Changing an antibody against a bacterial Knr4/Smi1-like protein

The target, a bacterial Knr4/Smi1-like domain-containing protein: MKPRGMDYIEKASRKYGGALSLHPPYEGPEDGRVPEELYSVLRVSDGVSETMNAPGGGETEIAWIIYTHEMILRWSSFYNENYGVCGAVFSDDGADCVYILKYDGTVACFDCAYNEEFKTAESLSDFFL

The starting antibody Fv: VH: QVQLLESGAVLARPGTSVKISCKASGFNIKNYVIHWVKQRPGQGLEWIGGNFLYFDLTMYDPKFQGRVTITADTSTSTVFMELSSLRSEDTAVYYCARGARIIPQYWGQGTLVTVSS VL: DIQMTQSPSSLSASVGDRVTITCKASQDIRDKLSWYQQKPEKAPKSLIYYADRLADGVPSRFSGSGSGTDYTLTISSLQPEDFATYYCLQYRFKPSTFGGGTKVEIK

Heavy- and light-chain residues carry the prefixes H: and L:, and unprefixed residues belong to the target. Numbering runs sequentially along each chain, not by an antibody scheme. Every structure and outcome here is a computed prediction, not a laboratory measurement.

The site includes a helical face bearing Arg74, Trp75, Phe78 and Asn82, an acidic stretch from Asp92 to Cys97, and a patch from Asp111 to Tyr114. Initially CDR-H1 and CDR-H2 meet the helix, CDR-H3 lies along the acidic stretch, and the light chain reaches from Glu50 to Tyr114. Each mutant is built on and compared with the running best, beginning with this design.

1. Binding verdict for threonine in place of H:Lys30, leucine in place of H:Val33 and lysine in place of H:Arg101: predicted to worsen. Only H:101 touches the target steadily. Lysine keeps the Asp92 salt bridge and meets Trp75, but loses arginine's hydrogen bonds to Tyr79 and the Ala95 backbone. Its smaller charged tip may be a handicap in this setting, though the changes cannot be separated. The start remains the running best.

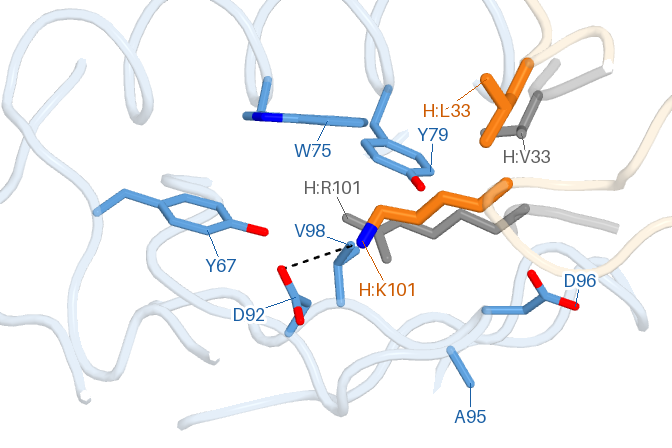
Lysine at H:101 and leucine at H:33 with Tyr79, Asp92 and Asp96; in close-ups, old side chains are gray, new ones orange and target residues blue. Dashes in these pictures mark polar contacts in a single prediction; the description keeps to bonds found in a majority of the models.

2. Leucine in place of H:Phe55, aspartate in place of L:Arg30 and lysine in place of L:Tyr50: a large predicted impairment. The mutant has no reliable placement on the target. H:Phe55 rests on the helix, L:Arg30 pairs with Glu50, and L:Tyr50 hydrogen-bonds to Asp93 and the backbone of Asp96 and Cys97. Removing both rings, or facing Glu50 with a like charge, could be responsible.

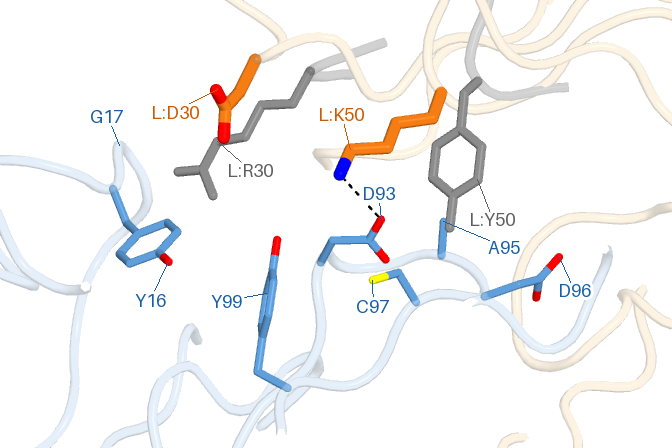
Lysine at L:50 and aspartate at L:30 with Tyr16, Asp93 and Cys97.

3. Tyrosine in place of H:Asn31, glutamate in place of H:Thr58 and asparagine in place of L:Asp52 are predicted to leave the binder holding more tightly. H:31 gives up its hydrogen bond to Asn82 and spreads from Phe78 onto Arg74 and Trp75, while the other two positions stay clear of the target. Broader helix coverage may help, but no change is isolated. This mutant becomes the running best.

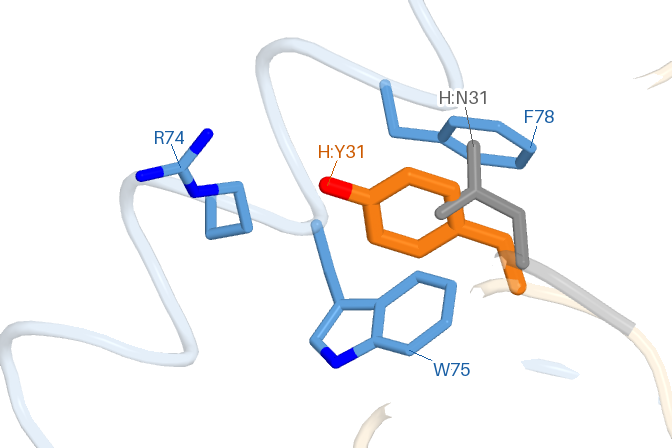
Tyrosine at H:31 with Arg74, Trp75 and Phe78, the old binder overlaid on the new pose.

4. Binding verdict for aspartate in place of H:Phe52, histidine in place of H:Arg101, arginine in place of L:Tyr49 and methionine in place of L:Tyr91: predicted to worsen greatly. No convincing complex emerges. The replaced rings lie against Trp75, Tyr114 and Ala95, and histidine, short and mostly neutral, is an unlikely partner for Asp92. Any of these losses might matter.

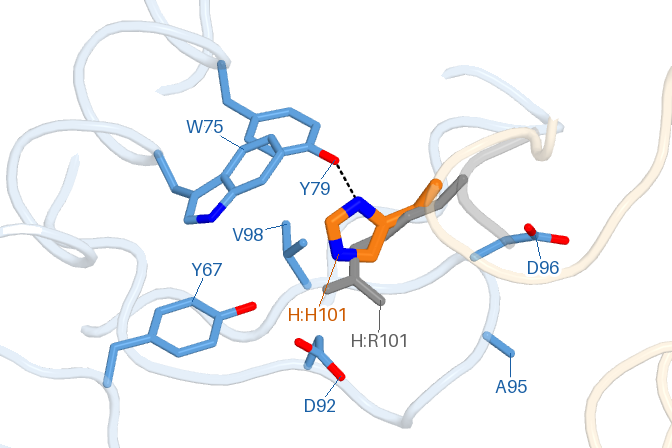
Histidine at H:101 with Trp75, Asp92 and Asp96.

5. Isoleucine in place of H:Arg98, alanine in place of L:Leu54 and asparagine in place of L:Asp56: a severe predicted setback. The binder's position becomes uncertain, although the original residues only graze Tyr83, Tyr114 and Ala113, respectively. Contacts do not explain this. An arginine at the base of CDR-H3 often supports the loop, so the damage may be internal.

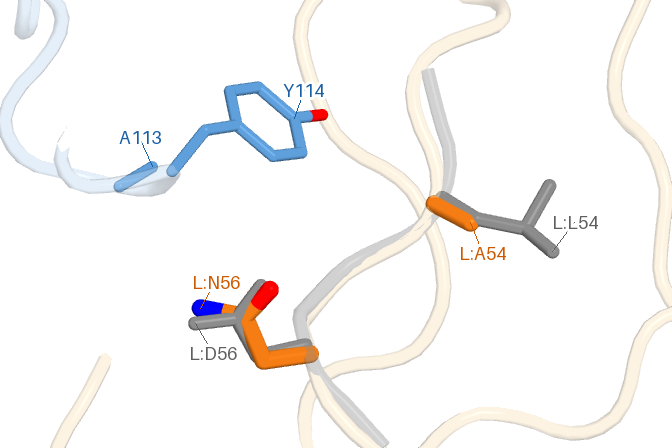
Asparagine at L:56 and alanine at L:54 with Ala113 and Tyr114, overlaid on the earlier pose.

6. Lysine in place of H:Arg101, on its own, is predicted to leave the binder holding far less tightly. No dependable pose remains. Here arginine pairs with Asp92, hydrogen-bonds to the Ala95 backbone and lies against Val98 and Cys112. Charge alone appears insufficient in this background, perhaps because arginine's broad, flat tip helps seat the loop.

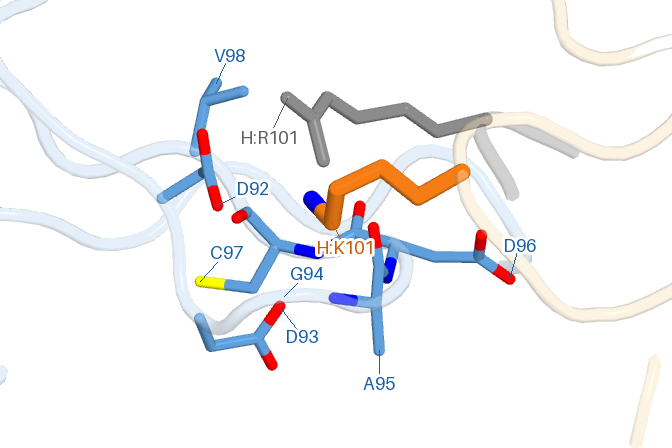
Lysine at H:101 with Asp92 through Val98, overlaid on the earlier pose.

7. Binding verdict for methionine in place of H:Ile102: predicted to improve. Methionine keeps the Ala95 contact and the backbone hydrogen bond to Asp96, but leaves Gly94. Farther away, H:Phe52 and H:Tyr54 settle onto Phe78 as H:Tyr32 withdraws. The local contacts show no gain, so the flexible, unbranched side chain may help by letting the binder reseat. This mutant is the new running best.

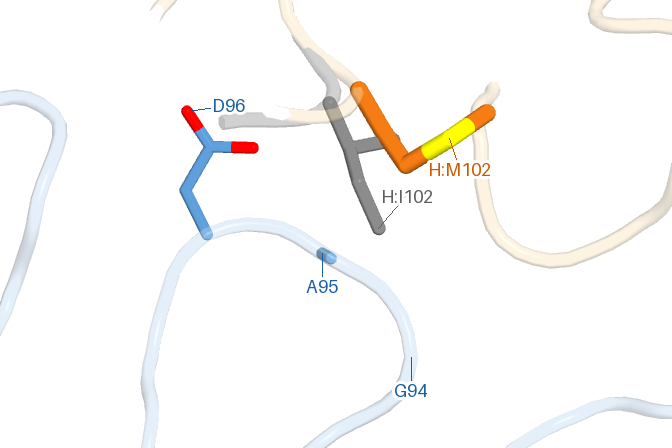
Methionine at H:102 with Gly94, Ala95 and Asp96.

8. Tyrosine in place of H:Phe55, phenylalanine in place of L:Tyr50 and arginine in place of L:Lys94: a large predicted loss. The pose shifts. H:55 hydrogen-bonds to Trp75 but leaves Arg74 and Phe78, and L:94 still only brushes Thr60 and Glu61. Without its hydroxyl, L:50 loses all steady contact, suggesting that this group anchors the ring, though the change at H:55 could also drive the shift.

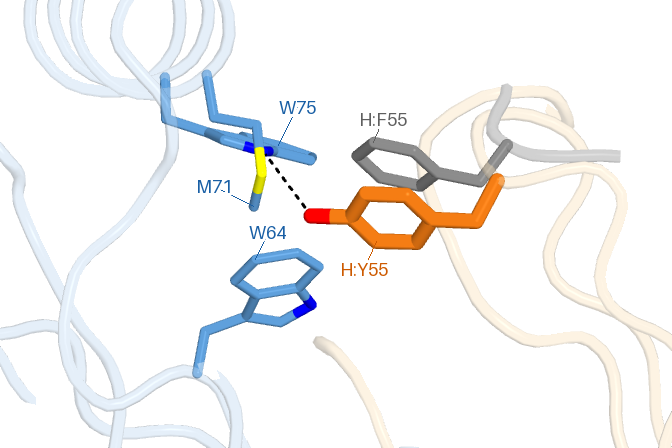
Tyrosine at H:55 with Trp64, Met71 and Trp75, the old binder overlaid on the new pose.

9. Tryptophan in place of both H:Tyr54 and H:Arg101, lysine in place of L:Arg30 and proline in place of L:Leu54 are predicted to leave binding much weaker. No credible docking results. The old residues bond to Glu81, Asp92, Glu50 and the Tyr114 loop, respectively. Tryptophan cannot form the Asp92 salt bridge, and proline restricts the backbone, making both plausible causes.

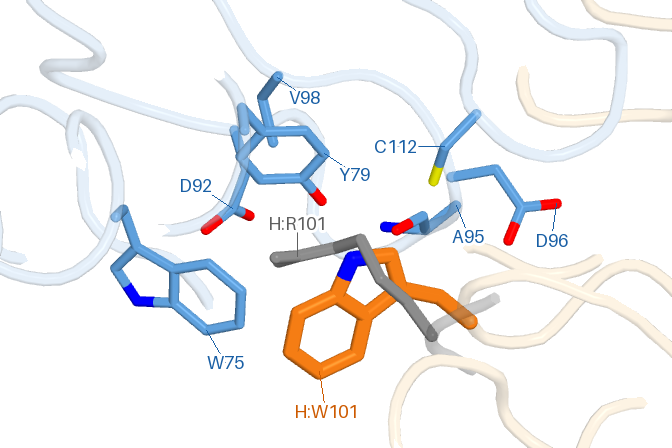
Tryptophan at H:101 with Trp75, Tyr79 and Asp92.

10. Binding verdict for lysine in place of H:Arg101, phenylalanine in place of H:Met102, tyrosine in place of H:Ile103 and tyrosine in place of L:Arg53: predicted to worsen sharply. The binding mode is unresolved. The new rings may crowd the CDR-H3 backbone where it bonds to Asp96, and L:53 loses the charge that pairs with Asp111 and Glu116.

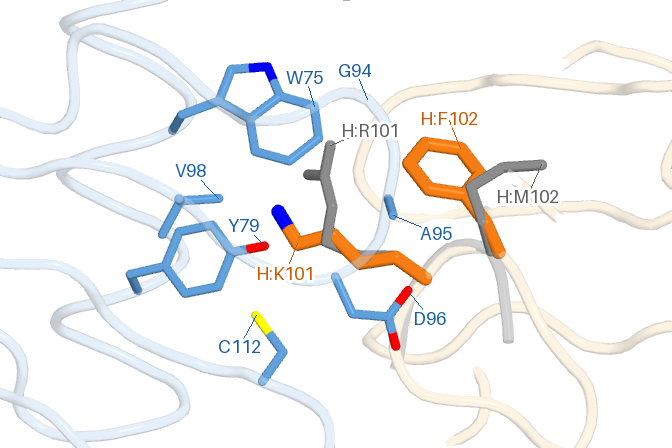
Lysine at H:101 and phenylalanine at H:102 with Ala95 and Asp96, overlaid on the earlier pose.

11. Asparagine in place of H:Tyr31, methionine in place of H:Leu57, lysine in place of H:Arg101 and arginine in place of L:Lys94: a predicted improvement. H:Asn31 regains its hydrogen bond to Asn82, H:Met57 skims Trp75, and L:Arg94 bonds to the Gly94 backbone. H:Lys101 loses Tyr79 but holds Asp92 and bonds through its backbone to Asp96. Given mutant 6, lysine apparently depends on its surroundings, and no single change earns the credit. All four enter the running best.

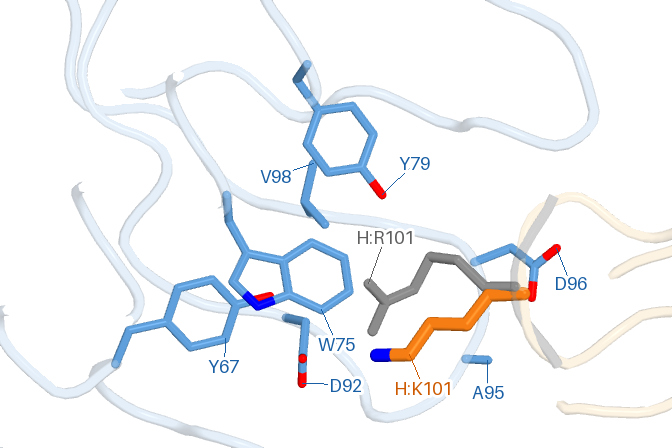
Lysine at H:101 with Trp75, Asp92, Ala95 and Asp96.

12. Glutamate in place of H:Lys30, lysine in place of H:Glu58 and isoleucine in place of L:Leu54 are predicted to leave the binder holding about as tightly. Neither heavy-chain position steadily touches the target, and L:54 only grazes Tyr114 either way, which probably explains the indifference. The running best stays.

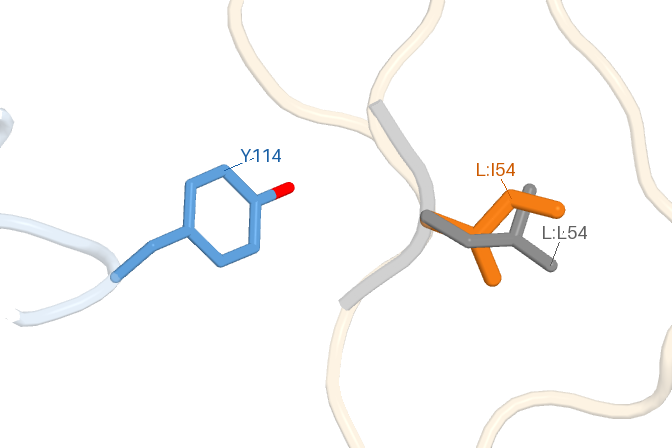
Isoleucine at L:54 with Tyr114.

13. Binding verdict for leucine in place of H:Asn31, lysine in place of H:Glu58, methionine in place of H:Lys101 and aspartate in place of L:Asn52: predicted to worsen greatly. Leucine keeps the packing but not the hydrogen bond to Asn82, and methionine drops the Asp92 salt bridge and Trp75 contact. H:58 and L:52 remain uninvolved, while L:Tyr50 loses its bonds to the target backbone. Leaving Asp92 without this charged partner is a likely contributor.

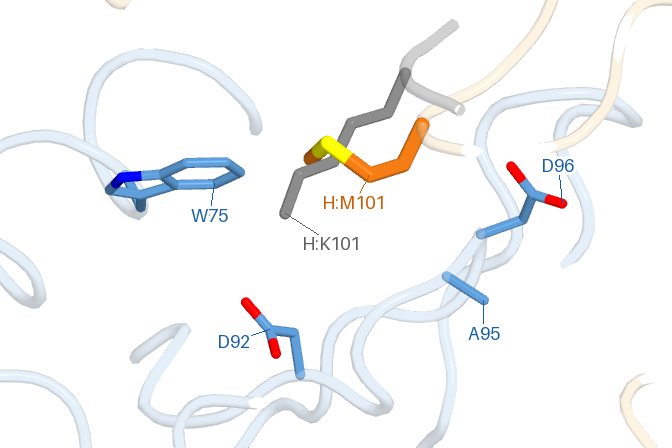
Methionine at H:101 with Trp75, Asp92, Ala95 and Asp96.

14. Valine in place of H:Phe52, phenylalanine in place of H:Tyr54 and arginine in place of L:Lys32: a large predicted impairment. The complex cannot be placed with confidence. H:Phe52 covers Trp75 and Phe78, H:Tyr54 also meets Phe78, and L:Lys32 lies against Asp93 and Ala95. Valine may be too small for the aromatic patch, but the other changes are not ruled out.

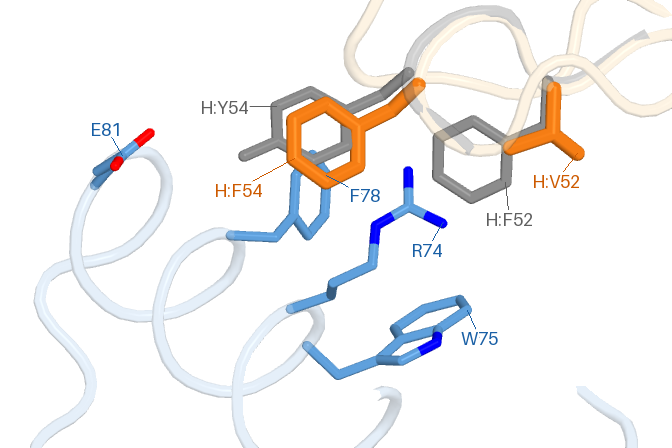
Phenylalanine at H:54 and valine at H:52 with Trp75, Phe78 and Glu81, overlaid on the earlier pose.

15. Arginine in place of H:Ile103 is predicted to leave the binder holding less tightly. It gains a salt bridge to Asp96, but the backbone hydrogen bonds from H:103 and H:101 to that residue disappear, as does the one between L:Arg53 and Tyr114. The new charge pair seemingly fails to repay the lost backbone fit.

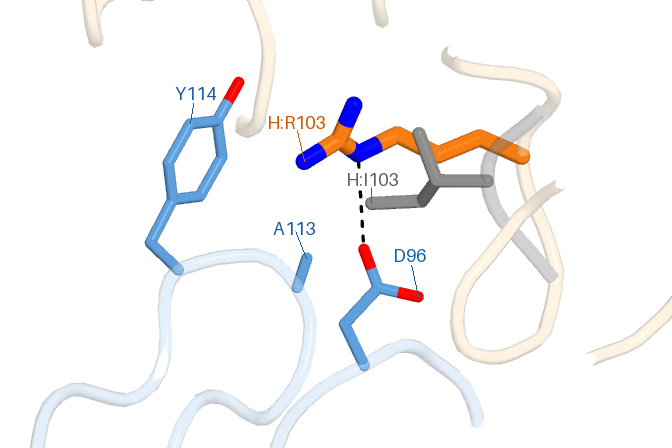
Arginine at H:103 with Asp96, Ala113 and Tyr114.

The overall best is mutant 11, predicted to bind far better than the start through a confidently modelled interface. It carries H:Met57, H:Glu58, H:Lys101, H:Met102, L:Asn52 and L:Arg94.

Its sequence: VH: QVQLLESGAVLARPGTSVKISCKASGFNIKNYVIHWVKQRPGQGLEWIGGNFLYFDMEMYDPKFQGRVTITADTSTSTVFMELSSLRSEDTAVYYCARGAKMIPQYWGQGTLVTVSS VL: DIQMTQSPSSLSASVGDRVTITCKASQDIRDKLSWYQQKPEKAPKSLIYYANRLADGVPSRFSGSGSGTDYTLTISSLQPEDFATYYCLQYRFRPSTFGGGTKVEIK

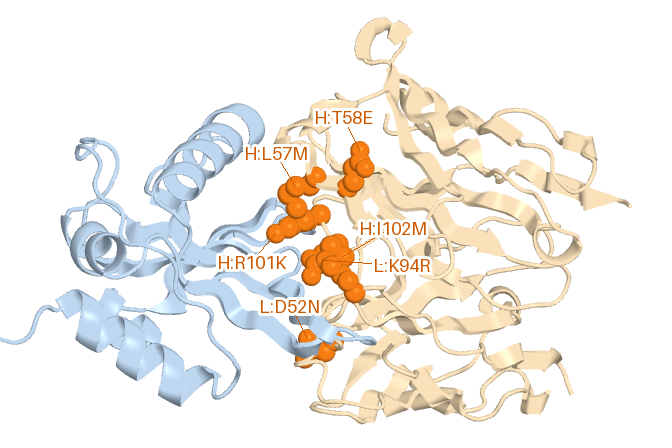
The final complex, with the target pale blue, the binder pale orange and side chains differing from the start as orange spheres.

Against this target, the predictions favor a CDR-H3 whose backbone at H:101 to H:103 hydrogen-bonds to Asp96. H:101 needs a long, positive side chain for Asp92: arginine, or lysine in the right background. Methionine suits H:102, and isoleucine is preferred to arginine at H:103.

Evidence elsewhere comes from combined changes and is less certain. It favors keeping the aromatic H:Phe52, H:Tyr54 and H:Phe55 against the Trp75 and Phe78 helix, with asparagine or tyrosine at H:31. On the light chain it favors tyrosine at L:50 for Asp93 and the nearby backbone, and arginines at L:30 for Glu50, L:53 for Asp111 and L:94 for the Gly94 backbone. The predictions argue against neutralizing H:101, crowding CDR-H3 with rings, trading backbone hydrogen bonds for a salt bridge, or assuming that a residue with little target contact is free to change.